# Design review: a minibinder for a cyclic diguanosine monophosphate-binding protein

The binder covers a surface made mostly of beta strands and their connecting loops on a cyclic diguanosine monophosphate-binding protein from Oceanospirillales. Exposed backbone, nonpolar side chains and acidic residues lie close together there. Every structure and outcome below is a computational prediction, and none comes from an assay.

Target sequence: MEDTRRFTRLPVTLNASLVFPDQTIDGEVHDLSLKGALMLCFSAAIPPDWRGHDGMLNLELNDGELALTMLVRIAHVEDHYTGLEFLEMGIDTISHLRRLVELNLGAEDVLQRELGMLWDNRN

Starting binder, 82 residues: MKEMFLVQIDIREEDVDVSLYEFNRNGKVKKLFSKTVPKEELEEAIKALKEELLKYAKESGGKYKLTEIRTKKRFQASVVIE

Backbone model:
């Protein structure tokens, strides 16, 4: 279950929605990294047997002025908290996420190391 | 899980980004395509993509549900196959 490699997790409070067939679940992302997010789901908990299923995450920045969209996979579920692994995102979304992490980390060398881990082209 | 085709159009200042996604019955999602078109083509894009969603719905041969939501910055439409 737990990934043995760690990306720096940023404490945030960002409005989000997670889209599946037949429902959209609103919530807040409370923990954000370059590889994934921890989301508190407001109206309904994600069923635990949905681990491994994909969804579409819409994440709001700057008081709703900027919206990011990414494909995610449900990595774990604990009550109303759902851990999401990022799968696909556009180049614009990557750029905004990188900028958000850079501003909150305060250390460029940590950011460069984490970006290297995200884009590692070796096994 | 139910099969769904979803169009999302992100409305920016000078252009719009159009994406089509397929959510399959095994709980996997993939982006079928995306493209950027001039903002002037927004209404034509919406019309064409709604017709495309309807084609997916009719090709299923079963029951389906259409939804759409539009805000200032985003249009979404989907067909969920029962």
């Amino acid at each position: 279950m737990e990934d043995t490699r760690r990306f720096t997790r940023l404490p945030v409070t960002l409005n989000a929605s997670l889209v599946f067939p037949d429902q959209t679940i609103d919530g807040e992302v409370h923990d954000l990294s370059l590889k994934g997010a921890l989301m508190l789901c407001f109206s309904a908990a994600i069923p635990p047997d949905w681990r491994g299923h994909d969804g579409m995450l819409n994440l709001e920045l700057n008081d709703g002025e900027l919206a990011l969209t990414m494909l995610v996979r449900i990595a774990h579920v604990e009550d109303h908290y759902t851990g999401l692994e990022f799968l696909e995102m556009g180049i614009d979304t990557i750029s905004h996420l990188r900028r958000l992490v850079e501003l909150n980390l305060g250390a460029e060398d940590v950011l460069q190391r984490e970006l290297g881990m995200l884009w590692d082209n070796r096994n | 899980m139910k099969e769904m085709f979803l169009v999302q159009i992100d409305i920016r200042e000078e252009d719009v980004d159009v994406s089509l996604y397929e959510f399959n019955r095994n709980g996997k999602v993939k982006k079928l395509f995306s493209k950027t078109v001039p903002k002037e083509e927004l209404e034509e894009a919406i019309k064409a993509l709604k017709e495309e969603l309807l084609k997916y719905a009719k090709e299923s041969g079963g029951k389906y549900k259409l939804t759409e939501i539009r805000t200032k910055k985003r249009f979404q439409a989907s067909v969920v196959i029962e």

In the starting model, binder Gly27 and Val29 use their backbones to hydrogen-bond with target Asp54. Binder Met1 rests against target Phe20, Trp50 and His53, while binder Leu6 and Tyr21 cover target Met56.

## The rim of the interface

The first mutant changes binder Lys31 to Thr, and predicted engagement with the target improves over the starting design. On the third strand, lysine only grazes target Leu71 and Glu88, whereas threonine hydrogen-bonds to Glu88. A short side chain suited to strands may hold its polar group more steadily. Binder Phe23 also shifts from target Val19 and Phe20 toward Gly55. Thr31 is carried forward.

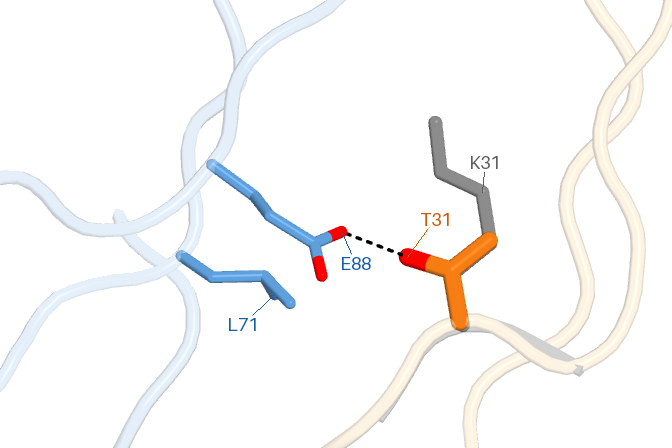
Binder Lys31 to Thr beside target Leu71 and Glu88, with the old side chain gray, the new one orange and the target residues blue. Only one of the repeated predictions is pictured each time, with dashes for its possible hydrogen bonds; the text counts only contacts that most of the models share.

With binder Arg12 changed to Phe, the modelled complex weakens greatly. The arginine, in a loop, brushes target Asp92, and the phenylalanine finds no lasting partner. This mutant may give up a charge attraction while leaving a nonpolar ring exposed. Arg12 stays.

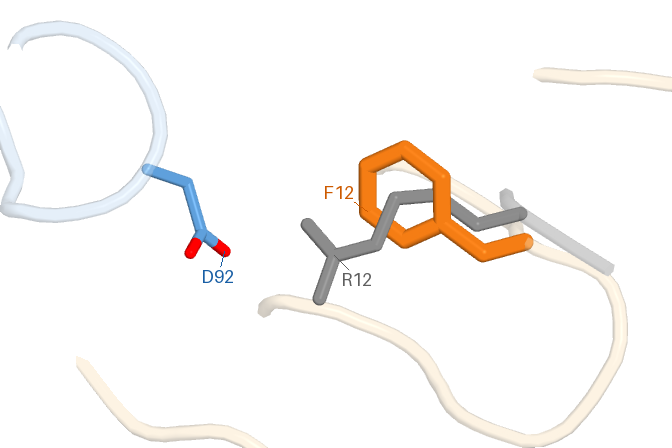
Binder Arg12 to Phe near target Asp92.

The expected effect on affinity of binder Met4 to Phe is strongly detrimental. Both side chains lie against target Pro21 from the binder's first strand, so the contacts do not explain the loss. A rigid ring may fit less well than flexible methionine, which is kept.

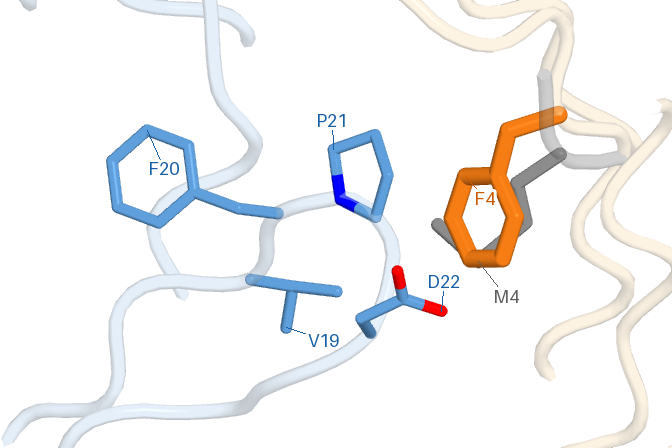
Binder Met4 to Phe with target Val19, Phe20, Pro21 and Asp22.

Upon changing binder Lys73 to Asn, the complex is predicted to form less readily. This loop lysine makes glancing contact with target Glu65, which asparagine loses. Binder Arg74 gains a hydrogen bond to target Thr69, but that apparently does not replace a long, positive side chain near the glutamate. Lys73 stays.

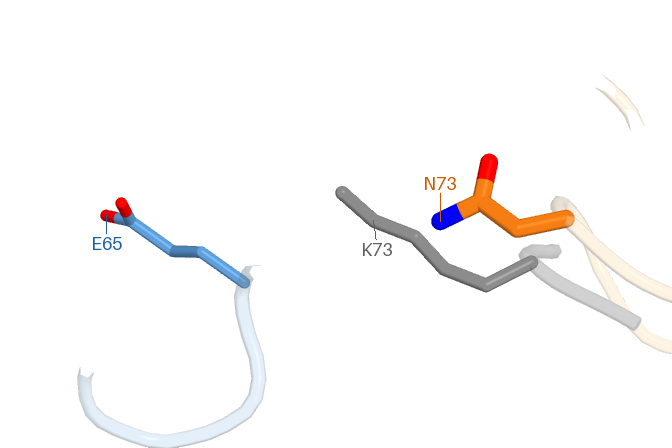
Binder Lys73 to Asn near target Glu65.

Relative to the best design so far, a mutant combining binder Arg12 to Phe, Asp15 to Thr, Val29 to Ile and Lys47 to Glu is predicted to bind worse. Phe12 now settles against target Leu66, Leu68, Asp92 and His96. On the second strand, Thr15 hydrogen-bonds to target Asp92, where the aspartate has no steady partner. Ile29 keeps valine's contacts and adds target Gly55, while position 47, in the binder's helix, stays out of contact.

Elsewhere, new packing appears, but binder Gln8 loses its hydrogen bond to target Asn58 and binder Phe23 leaves target Gly55. The contacts single out no cause, and the set is dropped.

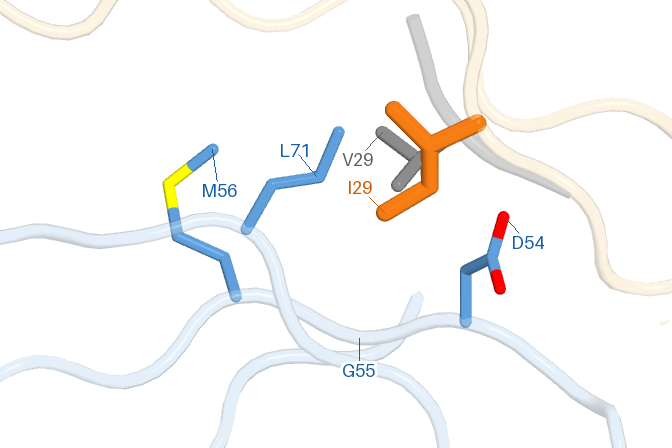
Binder Val29 to Ile with target Asp54, Gly55, Met56 and Leu71.

Changing binder Val80 to Lys reduces predicted engagement with the target. Valine, on the fifth strand, just reaches target Asp22, while lysine hydrogen-bonds to the backbone of target Pro21. Binder Lys2 meanwhile loses its packing against target Asp22, suggesting that another lysine disturbs an existing arrangement. Val80 stays.

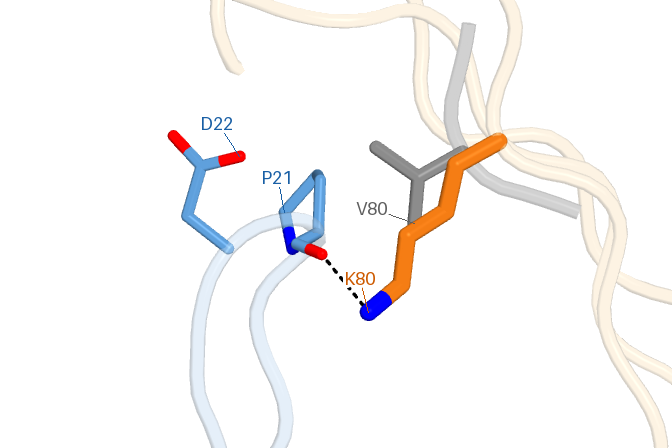
Binder Val80 to Lys beside target Pro21 and Asp22.

## The strand edge and sheet face

Owing to a change of binder Lys28 to Tyr, the computed complex weakens sharply. Lysine, on the third strand, hydrogen-bonds to the backbone of target Gly52 despite the nearby positive charge of target Arg73. The mutant cannot be placed reliably, so its contacts are unknown. A bulky ring may disrupt the neighbouring bonds to target Asp54. The change is dropped.

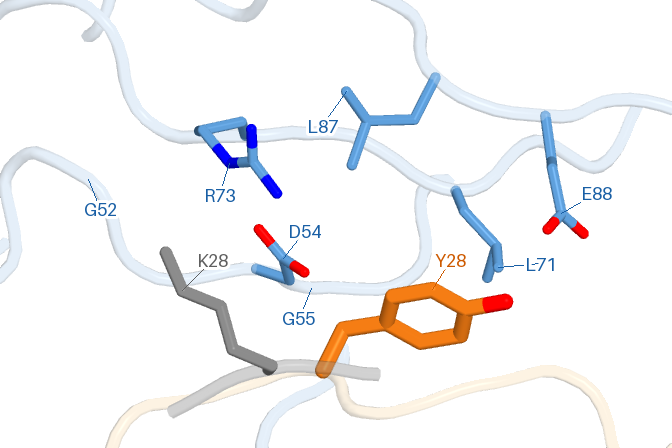
Binder Lys28 to Tyr, laid onto the earlier design's pose, with target Gly52, Asp54, Leu71 and Arg73.

The predicted effect on affinity of binder Lys2 to Ser, Met4 to His, Gln8 to Tyr and Lys28 to Glu is severely detrimental. The original residues supply, respectively, a salt bridge to target Asp22, packing against Pro21, hydrogen bonds to Asn58 and Thr69, and the bond to Gly52. No dependable arrangement emerges for the mutant. Glutamate could in principle complement target Arg73, but it does not rescue this combination, which is set aside.

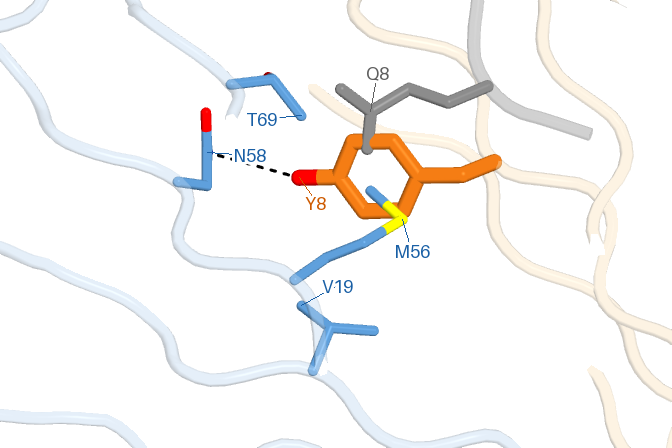
Binder Gln8 to Tyr with target Val19, Met56, Asn58 and Thr69.

Upon changing binder Lys2 to His, Arg12 to Gln, Phe23 to Ile and Thr31 to Tyr, the complex is expected to form far less readily. These changes replace the partners of target Asp22, Asp92, Pro21 and Glu88, and the binder's position becomes uncertain. Losing the salt bridge or crowding the threonine's site could each contribute, but neither is isolated. None is kept.

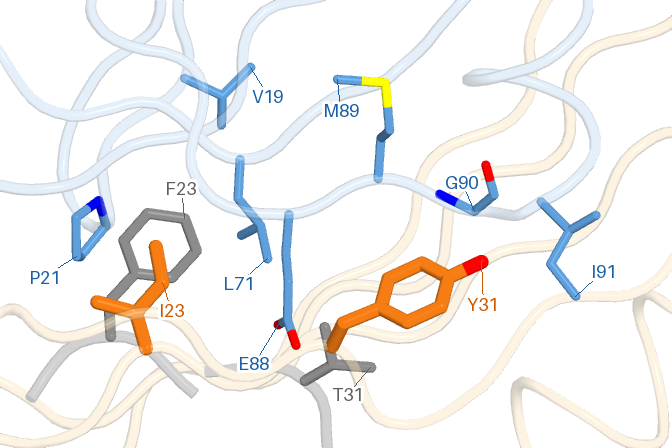
Binder Phe23 to Ile and Thr31 to Tyr with target Val19, Pro21, Leu71 and Glu88.

Against the best design so far, a mutant with binder Lys2 to Glu, Leu6 to Ala, Gln8 to Met and Lys30 to Pro is predicted to bind much worse. It has no trustworthy bound model, so the reasons are inferred. Glutamate would repel target Asp22, alanine would uncover part of target Met56, and methionine cannot reproduce glutamine's hydrogen bonds. Lys30 only skims target Leu71, but proline there could distort the binder's third strand. The set is discarded.

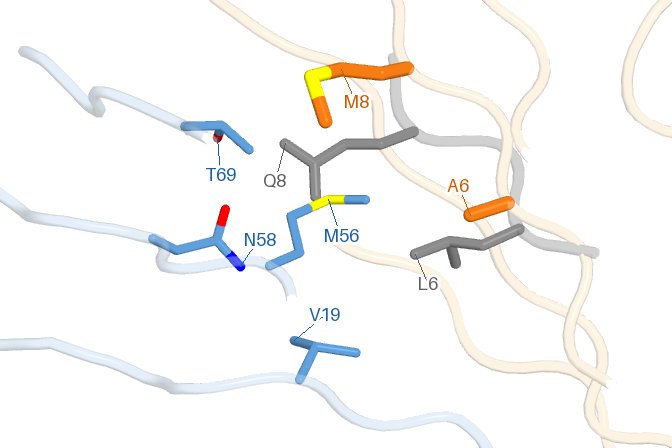
Binder Gln8 to Met and Leu6 to Ala with target Val19, Met56, Asn58 and Thr69.

Changing binder Arg74 to Tyr greatly reduces modelled engagement. Arginine, on the fifth strand, lies against target Asn58, whereas tyrosine lies against target Ala67 and Thr69. Binder Lys2 trades its salt bridge with target Asp22 for a backbone hydrogen bond, and binder Gln76 replaces Gln8 in bonding to target Asn58. Such widespread differences suggest that the ring shifts the whole binder unfavorably. Arg74 stays.

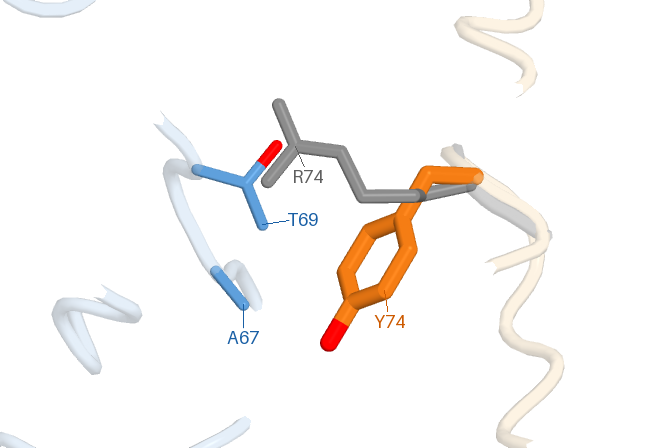
Binder Arg74 to Tyr, with the old binder laid onto the new pose, beside target Ala67 and Thr69.

## The binder's loops and adjoining strands

With binder Leu6 changed to Ala, Gln8 to Asn, Arg12 to Phe and Lys28 to Arg, the predicted complex strengthens. Ala6 gives up target Met56, and Asn8 lets go of target Asn58 while bonding to and resting against Thr69. Phe12 replaces a faint contact with a seat among target Leu66, Leu68, Asp92 and His96. Arg28 keeps the bond to target Gly52 and also leans on target Arg73.

The unchanged binder Asp10 gains packing against target Leu68 and Thr69, plus a hydrogen bond to the latter's backbone. Smaller side chains on the first strand may let it approach more closely and bury the ring, though this mutant cannot apportion credit. All four changes are carried forward.

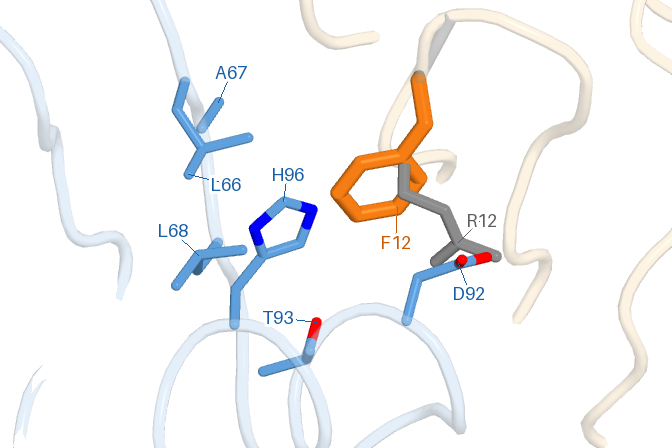
Binder Arg12 to Phe, with the old binder laid onto the new pose, beside target Leu66, Leu68, Asp92 and His96.

For binder Lys73 to Arg, essentially no effect on affinity is expected. Lysine now rests against target Glu65, and arginine adds a salt bridge and a hydrogen bond to that residue's backbone. Such bonds compete with water and may add little once a long, positive side chain is present. Lys73 stays.

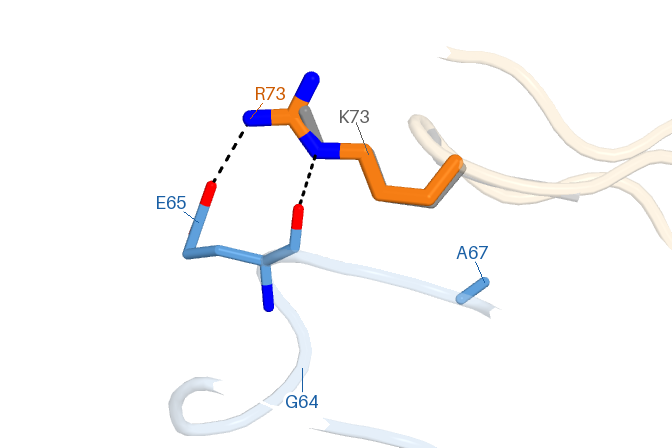
Binder Lys73 to Arg with target Gly64, Glu65 and Ala67.

Upon changing binder Val29 to Ile, the complex is predicted to form about as readily. Both residues bond through their backbone to target Asp54 and sit against Asp54 and Leu71. Isoleucine reaches target Gly55 as binder Phe23 loses it, so the extra carbon seems merely to exchange contacts. Val29 stays.

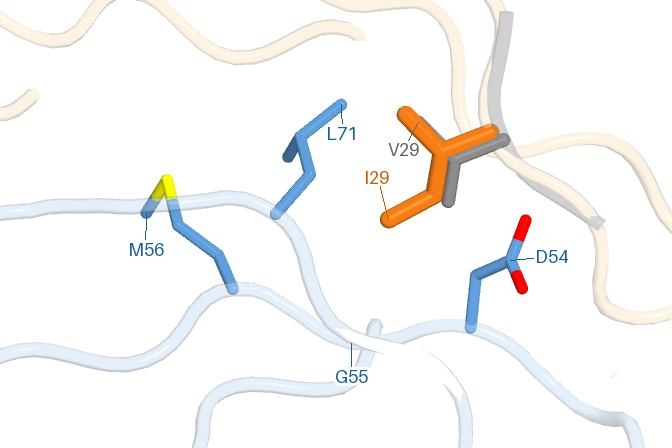
Binder Val29 to Ile beside target Asp54, Gly55, Met56 and Leu71.

Relative to the best design so far, the mutant changing binder Phe12 to Ala is expected to bind worse. Alanine loses the ring's contacts with target Leu66, Leu68, Asp92 and His96, and binder Asp17 loses its bond to the backbone of target Asp92. This isolates a contribution from Phe12, which is kept. Since introducing it alone is harmful in the earlier design, its value appears to depend on the surrounding residues.

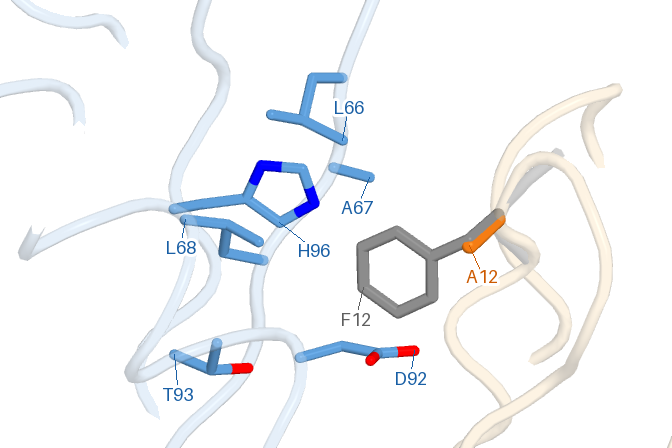
Binder Phe12 to Ala with target Leu66, Leu68, Asp92 and His96.

Changing binder Asp10 to Gly, Tyr21 to His, Arg28 to Phe and Val29 to Thr sharply reduces computed engagement. The old residues meet target Leu68 and Thr69, Met56, Gly52 and Arg73, and Asp54 and Leu71, respectively. The mutant has no reliable placement. Glycine may loosen the first strand, and the ring at binder position 28 recalls the earlier tyrosine, but the causes cannot be separated. None is kept.

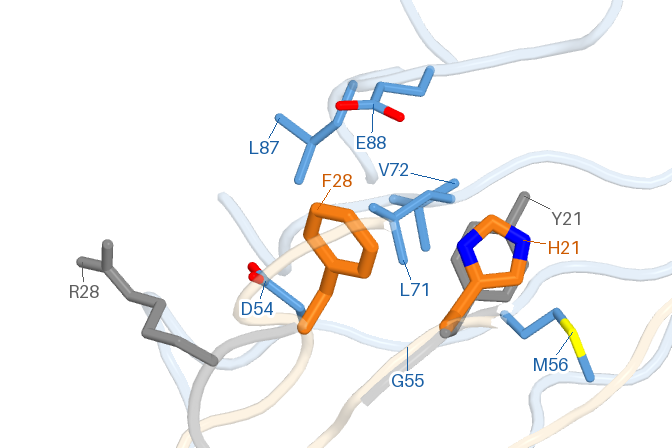
Binder Arg28 to Phe and Tyr21 to His, laid onto the earlier design's pose, with target Asp54, Met56, Leu71 and Glu88.

Owing to changes of binder Asn8 to Met, Asp10 to Leu, Phe23 to Arg and Arg74 to Leu, the modelled complex weakens greatly. Asn8, Asp10 and Arg74 all hydrogen-bond to target Thr69, and Arg74 also bonds to the backbone of target Leu59 and Leu68. Nonpolar side chains cannot do this, while Arg23 puts a charge where a ring covers target Pro21 and Gly55. These are plausible causes only, because the bound geometry is unresolved. The set is dropped.

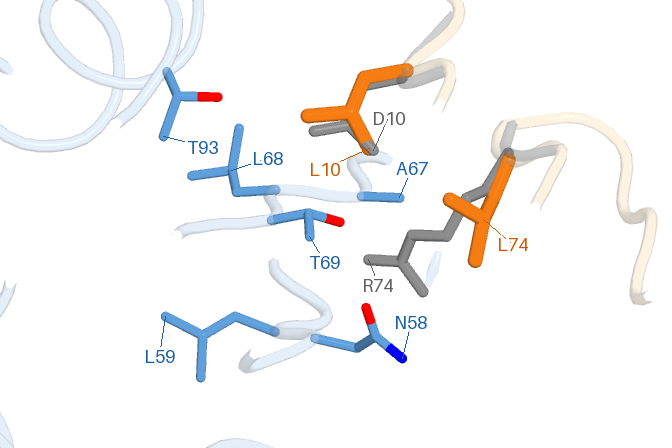
Binder Asp10 to Leu and Arg74 to Leu, laid onto the earlier design's pose, with target Asn58, Leu59, Leu68 and Thr69.

## The whole interface

The best design overall carries binder Leu6 to Ala, Gln8 to Asn, Arg12 to Phe, Lys28 to Arg and Lys31 to Thr. It is predicted to bind far better than the start, and its interface is modelled with confidence.

Final binder: MKEMFAVNIDIFEEDVDVSLYEFNRNGRVKTLFSKTVPKEELEEAIKALKEELLKYAKESGGKYKLTEIRTKKRFQASVVIE

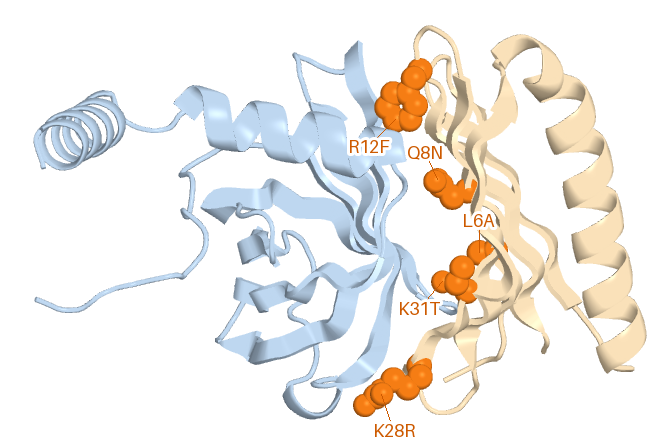
The final complex, with the target pale blue, the binder pale orange and side chains that differ from the start shown as orange spheres.

The predictions favor a binder that meets target Asp54 with the backbone of Gly27 and Val29, where isoleucine serves about as well as valine. Between them, binder position 28 suits lysine or arginine reaching target Gly52. Threonine is favored over lysine at binder position 31, facing target Glu88. Target Thr69 appears to want polar partners, here binder Asn8, Asp10 and Arg74, although positions 8 and 10 are changed only in combinations.

Around these, the models favor binder Phe12 on the patch at target Leu66 and Leu68, in the company of binder Ala6, Asn8 and Arg28. They retain binder Met4 and Phe23 against target Pro21, binder Tyr21 on target Met56, and positive side chains at binder positions 2 and 73, facing target Asp22 and Glu65.

The predictions disfavor the aromatic replacements tried at binder positions 4, 28 and 74, asparagine at 73, lysine at 80, and combinations that strip out polar contacts. They favor an added contact only where the rest of the interface accommodates it.